Q: The target is an HPr-rel-A system PqqD family protein from Methylomonas: MQLNYWPIFINNFIVVKWNIYQSFPIQLAFFDDQIVVFHHGSGETHLLDKNASLILSTIMESEVPICEPALLGMAIEAGLGSVDSQTLAGVLGALQNLQIIEKI

The starting binder is a nanobody, numbered sequentially rather than by an antibody scheme: QVQLVESGGGLVQPGGSLRLSCAASGFTIRNYRMGWYRQAPGKQRELVARFNHFGVTIYADSVKGRFTISGDNAKNTVYLQMNSLKPEDTAVYYCNAYDLRYINGGGDDDYWGQGTQVTVSS

Folding the sequences together gives this model.
């Protein structure tokens, strides 16, 4: 019998937090309100839209992994427009799939 | 070649205000994370405030509501407005610039100023 600890213990004791992906270098170029990311692991180049750029920039400024409510608050203060939690989750999922950020 | 020069420190009574300036040369602050750190005698250097190109700002909890960081890209200068100063704000204040163009790649340079003393005392 295999015990399934992952979902229960994560939900009960650990808040999901986000950080820059640690395993590969990335290069950034800044254009107006957007970031171009070159990922040395995949060899791919990505132009992030305004919201994704600001969200990534906010994660980069945190000295510690950051939870979504704090991230949303900081990004709104920095100029993120009207963005709900579902849109934020979508942006985070996309950045995670590109291996630019990771859950802690 | 690359230089950060702090100014505006001094002796001030508790409750007073100071405005620090950090003039940068040899690079454009627009592409850097600019910040202020401080170090009191016998303590580790700690972040006071920083901001980046997108306007994302971070303040130490001990200075929130009292200190304001800002930048002037035309003058290539970063400021720290310090209000309601307390004796525990006494420290050498350092300007810092961090190049954000490379993450996890090594070779990125931090630039530091020489520091400016702030003393809050009766």
């Amino acid at each position: 019998m295999q015990l399934n600890y992952w979902p229960i213990f994560i939900n009960n004791f650990i808040v999901v937090k986000w950080n820059i992906y640690q395993s590969f270098p990335i290069q950034l170029a800044f254009f107006d309100d957007q970031i171009v990311v070159f990922h040395h692991g995949s060899g791919e180049t990505h132009l992030l839209d305004k919201n994704a750029s600001l969200i990534l920039s906010t994660i980069m400024e945190s000295e510690v992994p950051i939870c979504e409510p704090a991230l949303l608050g900081m990004a709104i203060e920095a100029g993120l427009g009207s963005v709900d939690s579902q849109t934020l989750a979508g942006v985070l999922g996309a950045l995670q799939n590109l291996q630019i950020i990771e859950k802690i | 070649q690359v230089q950060l020069v702090e100014s505006g420190g001094g002796l001030v009574q508790p409750g007073g205000s100071l405005r620090l300036s950090c003039a940068a040369s040899g690079f454009t602050i627009r592409n850097y994370r600019m910040g202020w750190y401080r170090q009191a005698p016998g303590k580790q250097r700690e972040l006071v405030a920083r901001f980046n190109h997108f306007g994302v700002t971070i303040y130490a909890d001990s200075v929130k509501g009292r200190f304001t960081i800002s930048g002037d890209n035309a003058k290539n200068t970063v400021y720290l407005q310090m209000n309601s100063l307390k004796p525990e704000d006494t420290a050498v204040y350092y300007c810092n610039a961090y190049d954000l163009r490379y993450i996890n790649g090594g070779g990125d340079d931090d630039y530091w100023g020489q520091g400016t003393q702030v003393t809050v005392s009766s």

Where do they meet?

A: All structures and outcomes here are computed predictions, with nothing measured experimentally. The binder's CDR2 lies against the target helix carrying S53, L54, S57 and E61, while CDR1 also reaches target E61. CDR3 pairs with the target strand at I26 and L28. Each mutant is compared with the template, the best design so far.

Q: What happens with N31->Y + F54->E in the binder?

A: It ranks far lower, with no reliable placement on the target. Binder N31 only grazes target F30, but F54 nestles among target F30, D33, I35, S53, L54 and S57. A charge in that largely nonpolar pocket is the likelier problem, though the edits aren't separated.

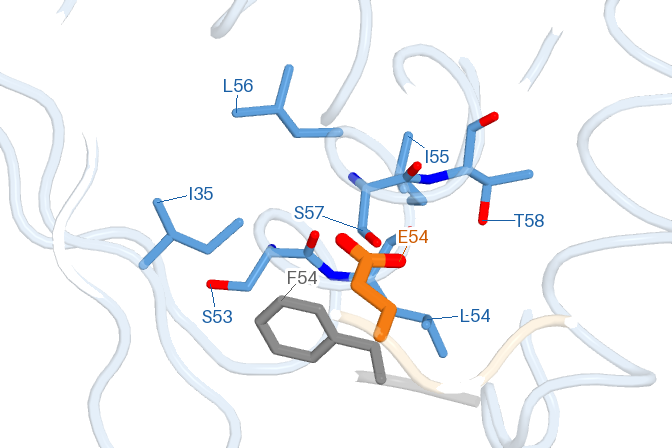
F54->E overlaid on the template's pose near target I35, L54 and S57, with the old side chain gray, the new one orange and target residues blue. These views use one predicted model apiece and draw its polar contacts as dashes; the description keeps to bonds found in a majority of the models.

Q: And R33->Y + F54->Y?

A: The calculation strongly disfavors it and finds no dependable binding mode. Binder R33 makes a salt bridge with target E61 and a hydrogen bond to the target M60 backbone. Tyrosine cannot supply that charge, and the added hydroxyl at binder 54 may also fit poorly.

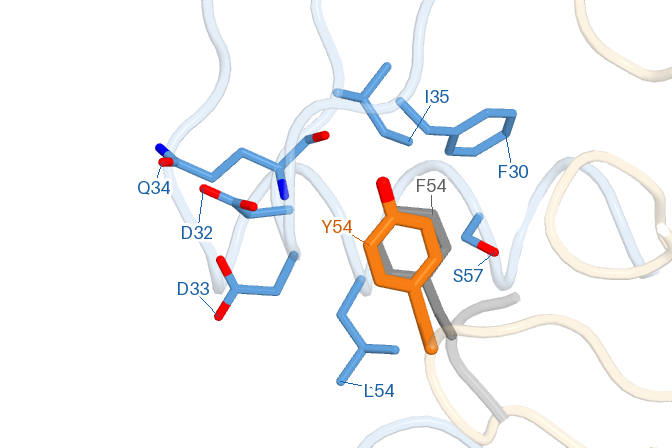
F54->Y beside target F30, D33, I35 and L54.

Q: What about N52->S alone?

A: It ranks lower. Binder N52 hydrogen-bonds to target S57 and E61. Serine may be too short to bridge them, but the mutant's position is too uncertain to tell.

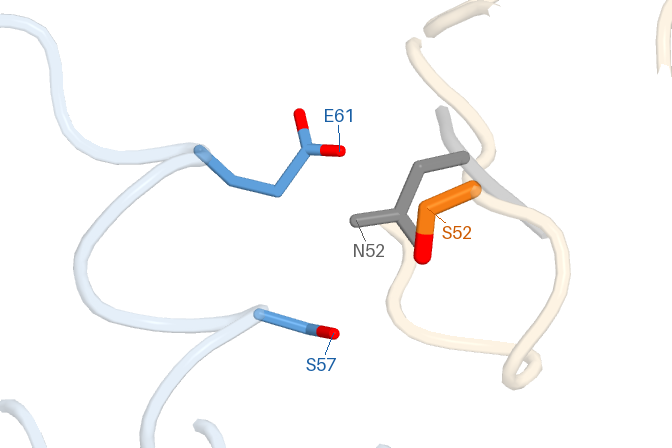
N52->S with target S57 and E61.

Q: How does F54->Y + G55->S + L100->I fare?

A: It is predicted to be deleterious, and no convincing complex emerges. Besides the pocket ring, it alters binder G55, which brushes target A78, and binder L100, which rests on target F30 and M60. Any of the three edits could be responsible.

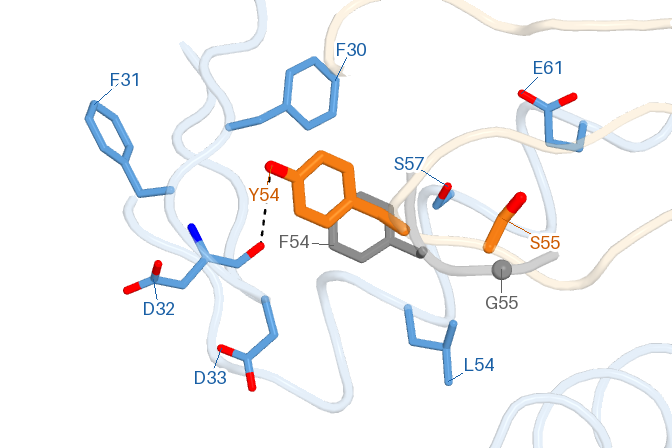
F54->Y + G55->S near target F30, D33, L54 and S57.

Q: What does N31->D + I103->V do?

A: It ranks higher and becomes the template. Binder D31 still only grazes target F30. The smaller V103 keeps isoleucine's backbone hydrogen bond to target I26 and its packing against target I26 and L28. Binder F54 gains contact with target Q34, but nothing shows which edit helps.

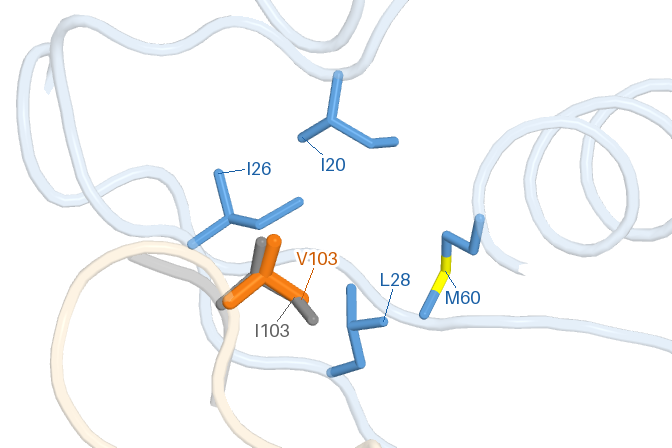
I103->V among target I20, I26, L28 and M60.

Q: On that template, what about F54->H?

A: The calculation disfavors it. Histidine stays in the pocket and adds hydrogen bonds to target S57 and the target D33 backbone, but loses the ring's contacts with target F30 and Q34. Although binder H53 picks up target F30, the new bonds apparently don't make up for losing a larger, nonpolar ring.

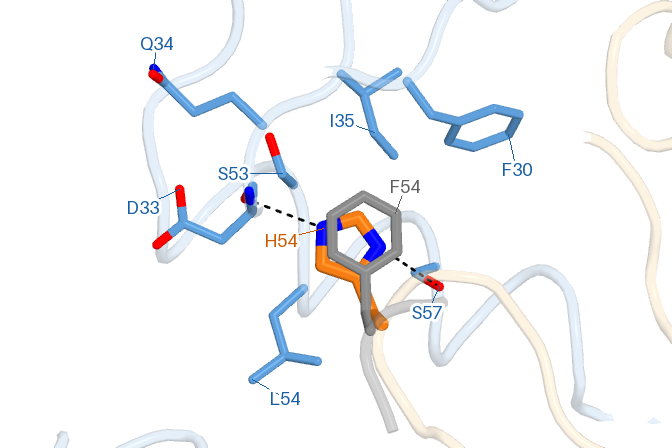
F54->H among target F30, D33, I35 and S57.

Q: And N104->G?

A: This mutant ranks lower. Binder N104 hydrogen-bonds to the target Y21 backbone, whereas glycine merely skims target P25. Neighboring binder V103 also loses target L28, so a more flexible loop may sit less securely on the strand.

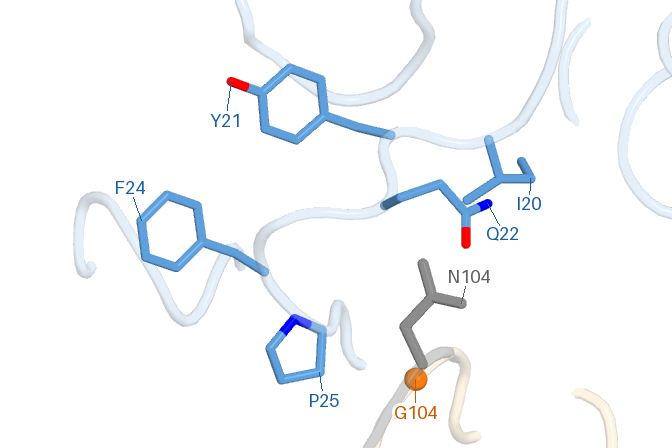
N104->G near target Y21, Q22 and P25.

Q: What comes of F54->Y + R101->K?

A: It is predicted to be deleterious. Lysine preserves arginine's backbone pairing with target L28, and tyrosine occupies the pocket, adding a hydrogen bond to the target Q34 backbone. These contacts don't explain the drop. Every mutant with Y54 so far ranks lower, but always alongside other edits.

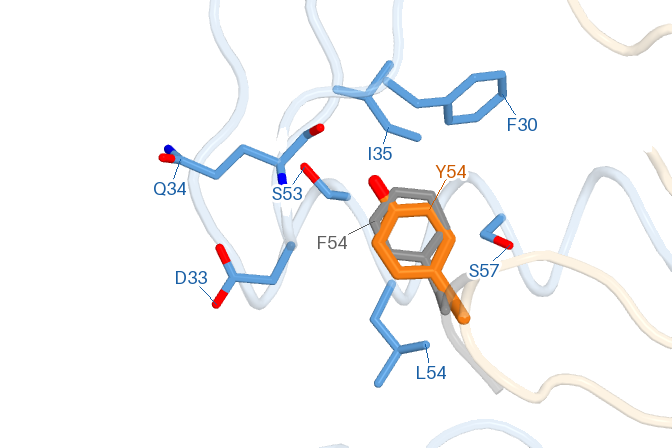
F54->Y among target F30, Q34, I35 and S57.

Q: How about G55->N?

A: The calculation favors it, and N55 joins the template. Like glycine, it hardly reaches target A78. The gains lie nearby: binder F54 now packs against target L54, and binder I58 against target E61 and M74. Asparagine may help by settling the shape of CDR2.

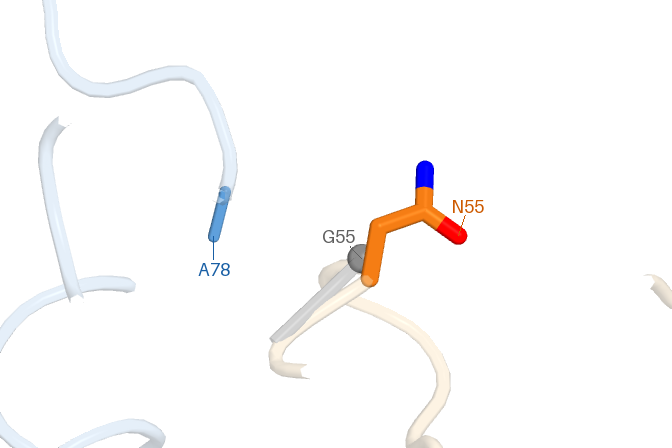
G55->N beside target A78.

Q: What is the effect of V103->R?

A: It ranks lower. The backbone bond to target I26 survives, but the side chain trades target L28 for I20. This hydrophobic patch probably suits valine or isoleucine better than a long, charged residue.

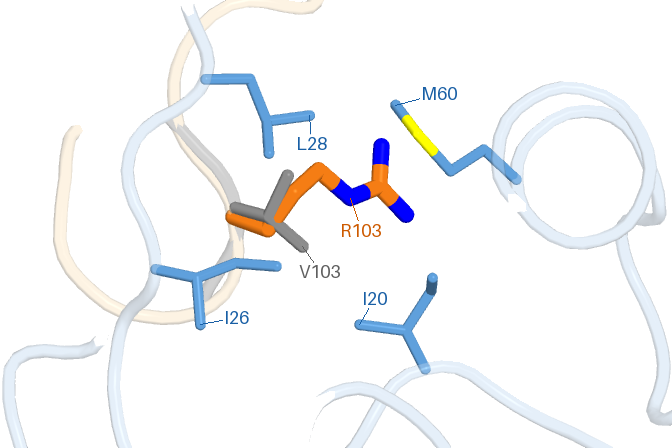
V103->R with target I20, I26 and L28.

Q: And V56->N?

A: It is predicted to be strongly deleterious, leaving the binder without a trustworthy pose. Binder V56 lies against target T58, E61 and A78. Asparagine is similar in size, so the cost may come from burying a polar amide without suitable partners.

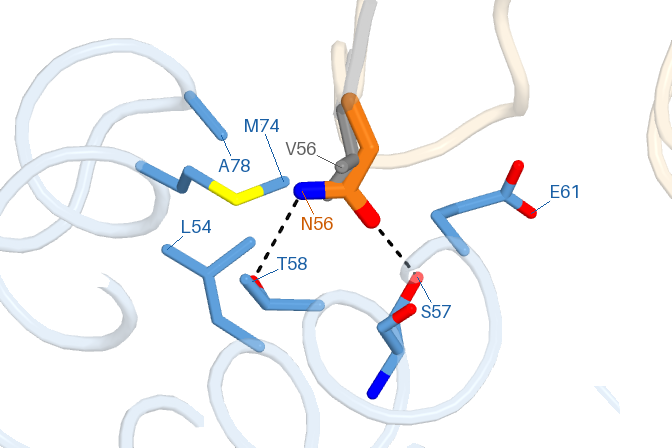
V56->N near target T58, E61 and A78.

Q: Where does I29->F + G105->S + D110->N rank?

A: Higher, so all three edits enter the template. Binder positions 29 and 110 have no consistent target contact before or after, and 105 still just brushes target P25. Binder N104, however, gains packing with target Q22 and a hydrogen bond to the target F24 backbone. The benefit looks indirect and can't be assigned to one edit.

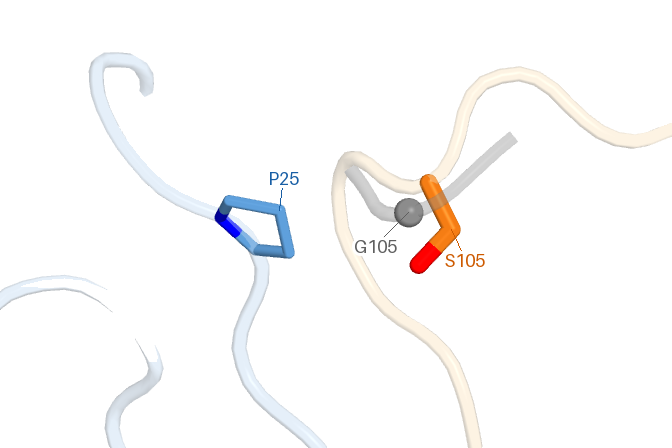
G105->S beside target P25.

Q: What about N55->T?

A: It ranks far lower. Both residues scarcely touch target A78, though binder N104 loses its bond to target F24. Local contacts don't explain so large a drop. Possibly this turn needs a backbone geometry that glycine and asparagine adopt easily and beta-branched threonine resists.

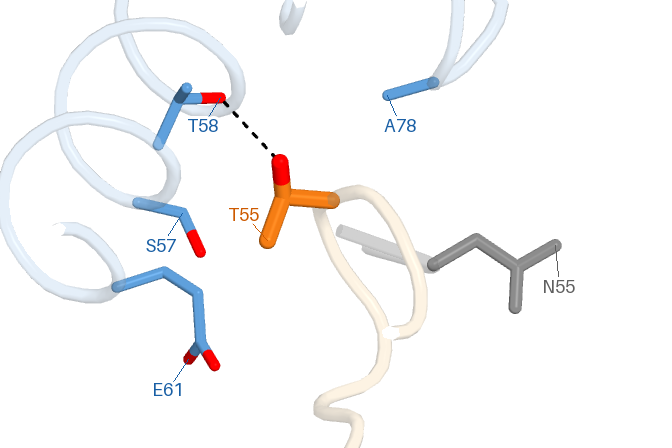
N55->T near target S57, T58 and A78.

Q: How does N52->E + F54->I turn out?

A: It is heavily disfavored, with no credible docking arrangement. Glutamate would replace the amide that bonds to target S57 and E61, putting two negative charges together. Isoleucine removes the flat ring from the pocket. Either could contribute.

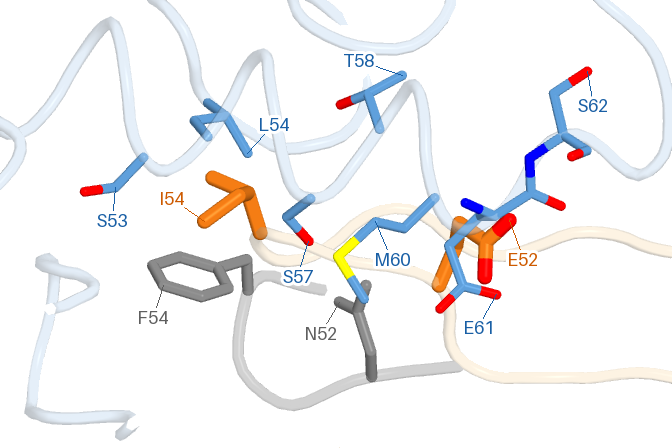
N52->E + F54->I overlaid on the template's pose near target L54, S57 and E61.

Q: And R50->K + I58->K?

A: That mutant ranks much lower. Binder K50 keeps arginine's salt bridges to target E61 and E63. Binder K58 loses isoleucine's contacts with target E61 and M74, which are faint in this template, and binder R33 loses its bond to the target M60 backbone. Keeping the salt bridges is evidently not enough, though neither edit can be blamed alone.

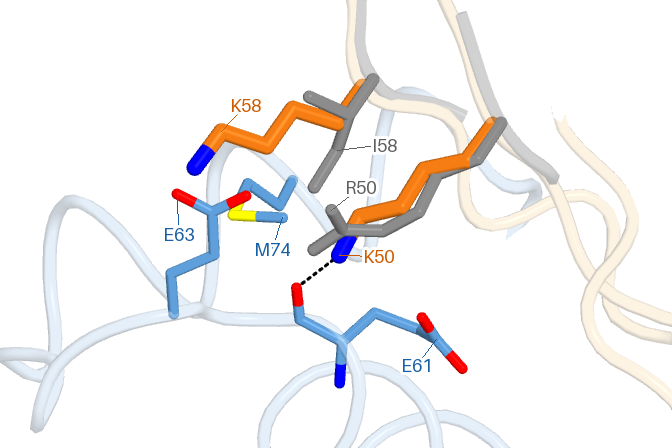
R50->K + I58->K with target E61, E63 and M74.

Q: What happens with N55->I + N104->W?

A: The calculation strongly disfavors it and cannot place the binder with confidence. Tryptophan removes the amide that bonds to the backbone of target Y21 and F24. Isoleucine, like threonine, brings beta-branching to binder 55, so both edits are plausible causes.

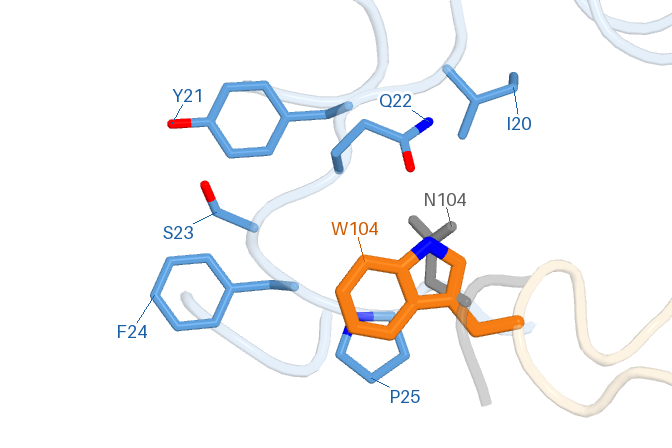
N104->W beside target Y21, Q22 and F24.

Q: How about H53->R + R101->L + Y102->W?

A: It is predicted to be highly deleterious. Binder R53 keeps histidine's bond to the target D32 backbone but not to target F31, and leans on target F30. Binder L101 retains the pairing with target L28, while W102 keeps target Q27 and adds target H40. Elsewhere, despite some gains, binder R30 loses its packing against target F30, and binder F54 loses target Q34 and S53. A disturbed pocket may outweigh the added contacts.

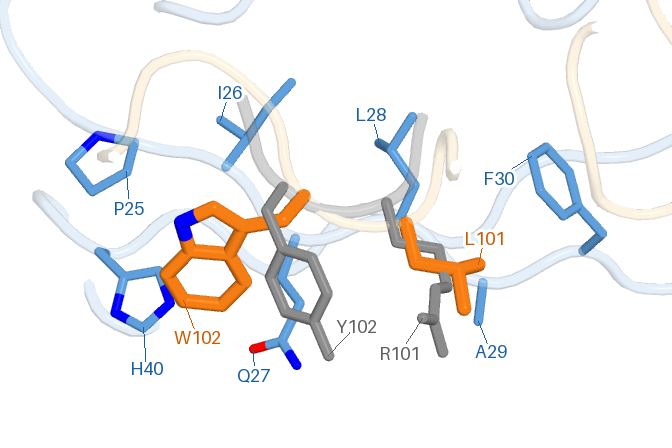
R101->L + Y102->W near target Q27, L28, F30 and H40.

Q: What does I58->L do?

A: It is predicted to be neutral, so the template keeps I58. Leucine rests against target M74, where isoleucine only grazes target E61 and M74. This peripheral position seems to accept either.

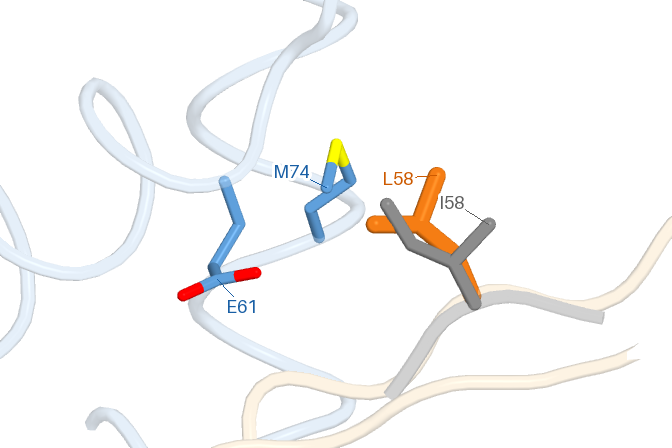
I58->L with target E61 and M74.

Q: Which design is best overall?

A: The one carrying I29->F + N31->D + G55->N + I103->V + G105->S + D110->N, which ranks far higher than the start and has a confidently predicted interface: QVQLVESGGGLVQPGGSLRLSCAASGFTFRDYRMGWYRQAPGKQRELVARFNHFNVTIYADSVKGRFTISGDNAKNTVYLQMNSLKPEDTAVYYCNAYDLRYVNSGGDDNYWGQGTQVTVSS

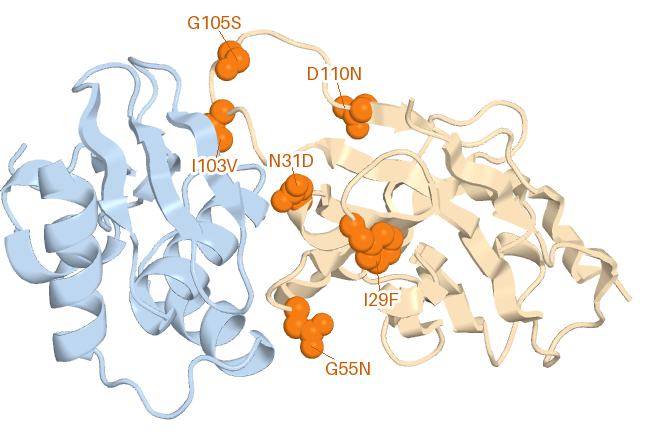
The final complex, with the target pale blue, the binder pale orange and side chains that differ from the start as orange spheres.

Q: So what does this target want from a binder?

A: The predictions favor phenylalanine at binder 54, in the pocket lined by target F30, I35 and L54, with a small hydrophobe at binder 56. Around target E61, they favor keeping the amide of binder N52 and, less certainly, the arginines at binder 33 and 50.

Along the target strand, the favored designs pair the backbones of binder 101 and 103 with target L28 and I26. They have a compact hydrophobic side chain at binder 103 and asparagine at 104 to bond with the adjoining target loop. Asparagine is also preferred at binder 55, despite minimal contact.

The predictions argue against polar or charged replacements at binder 54, 56 and 103, beta-branching at 55, and shortening 52 or 104. An extra hydrogen bond or contact does not by itself make a design rank higher.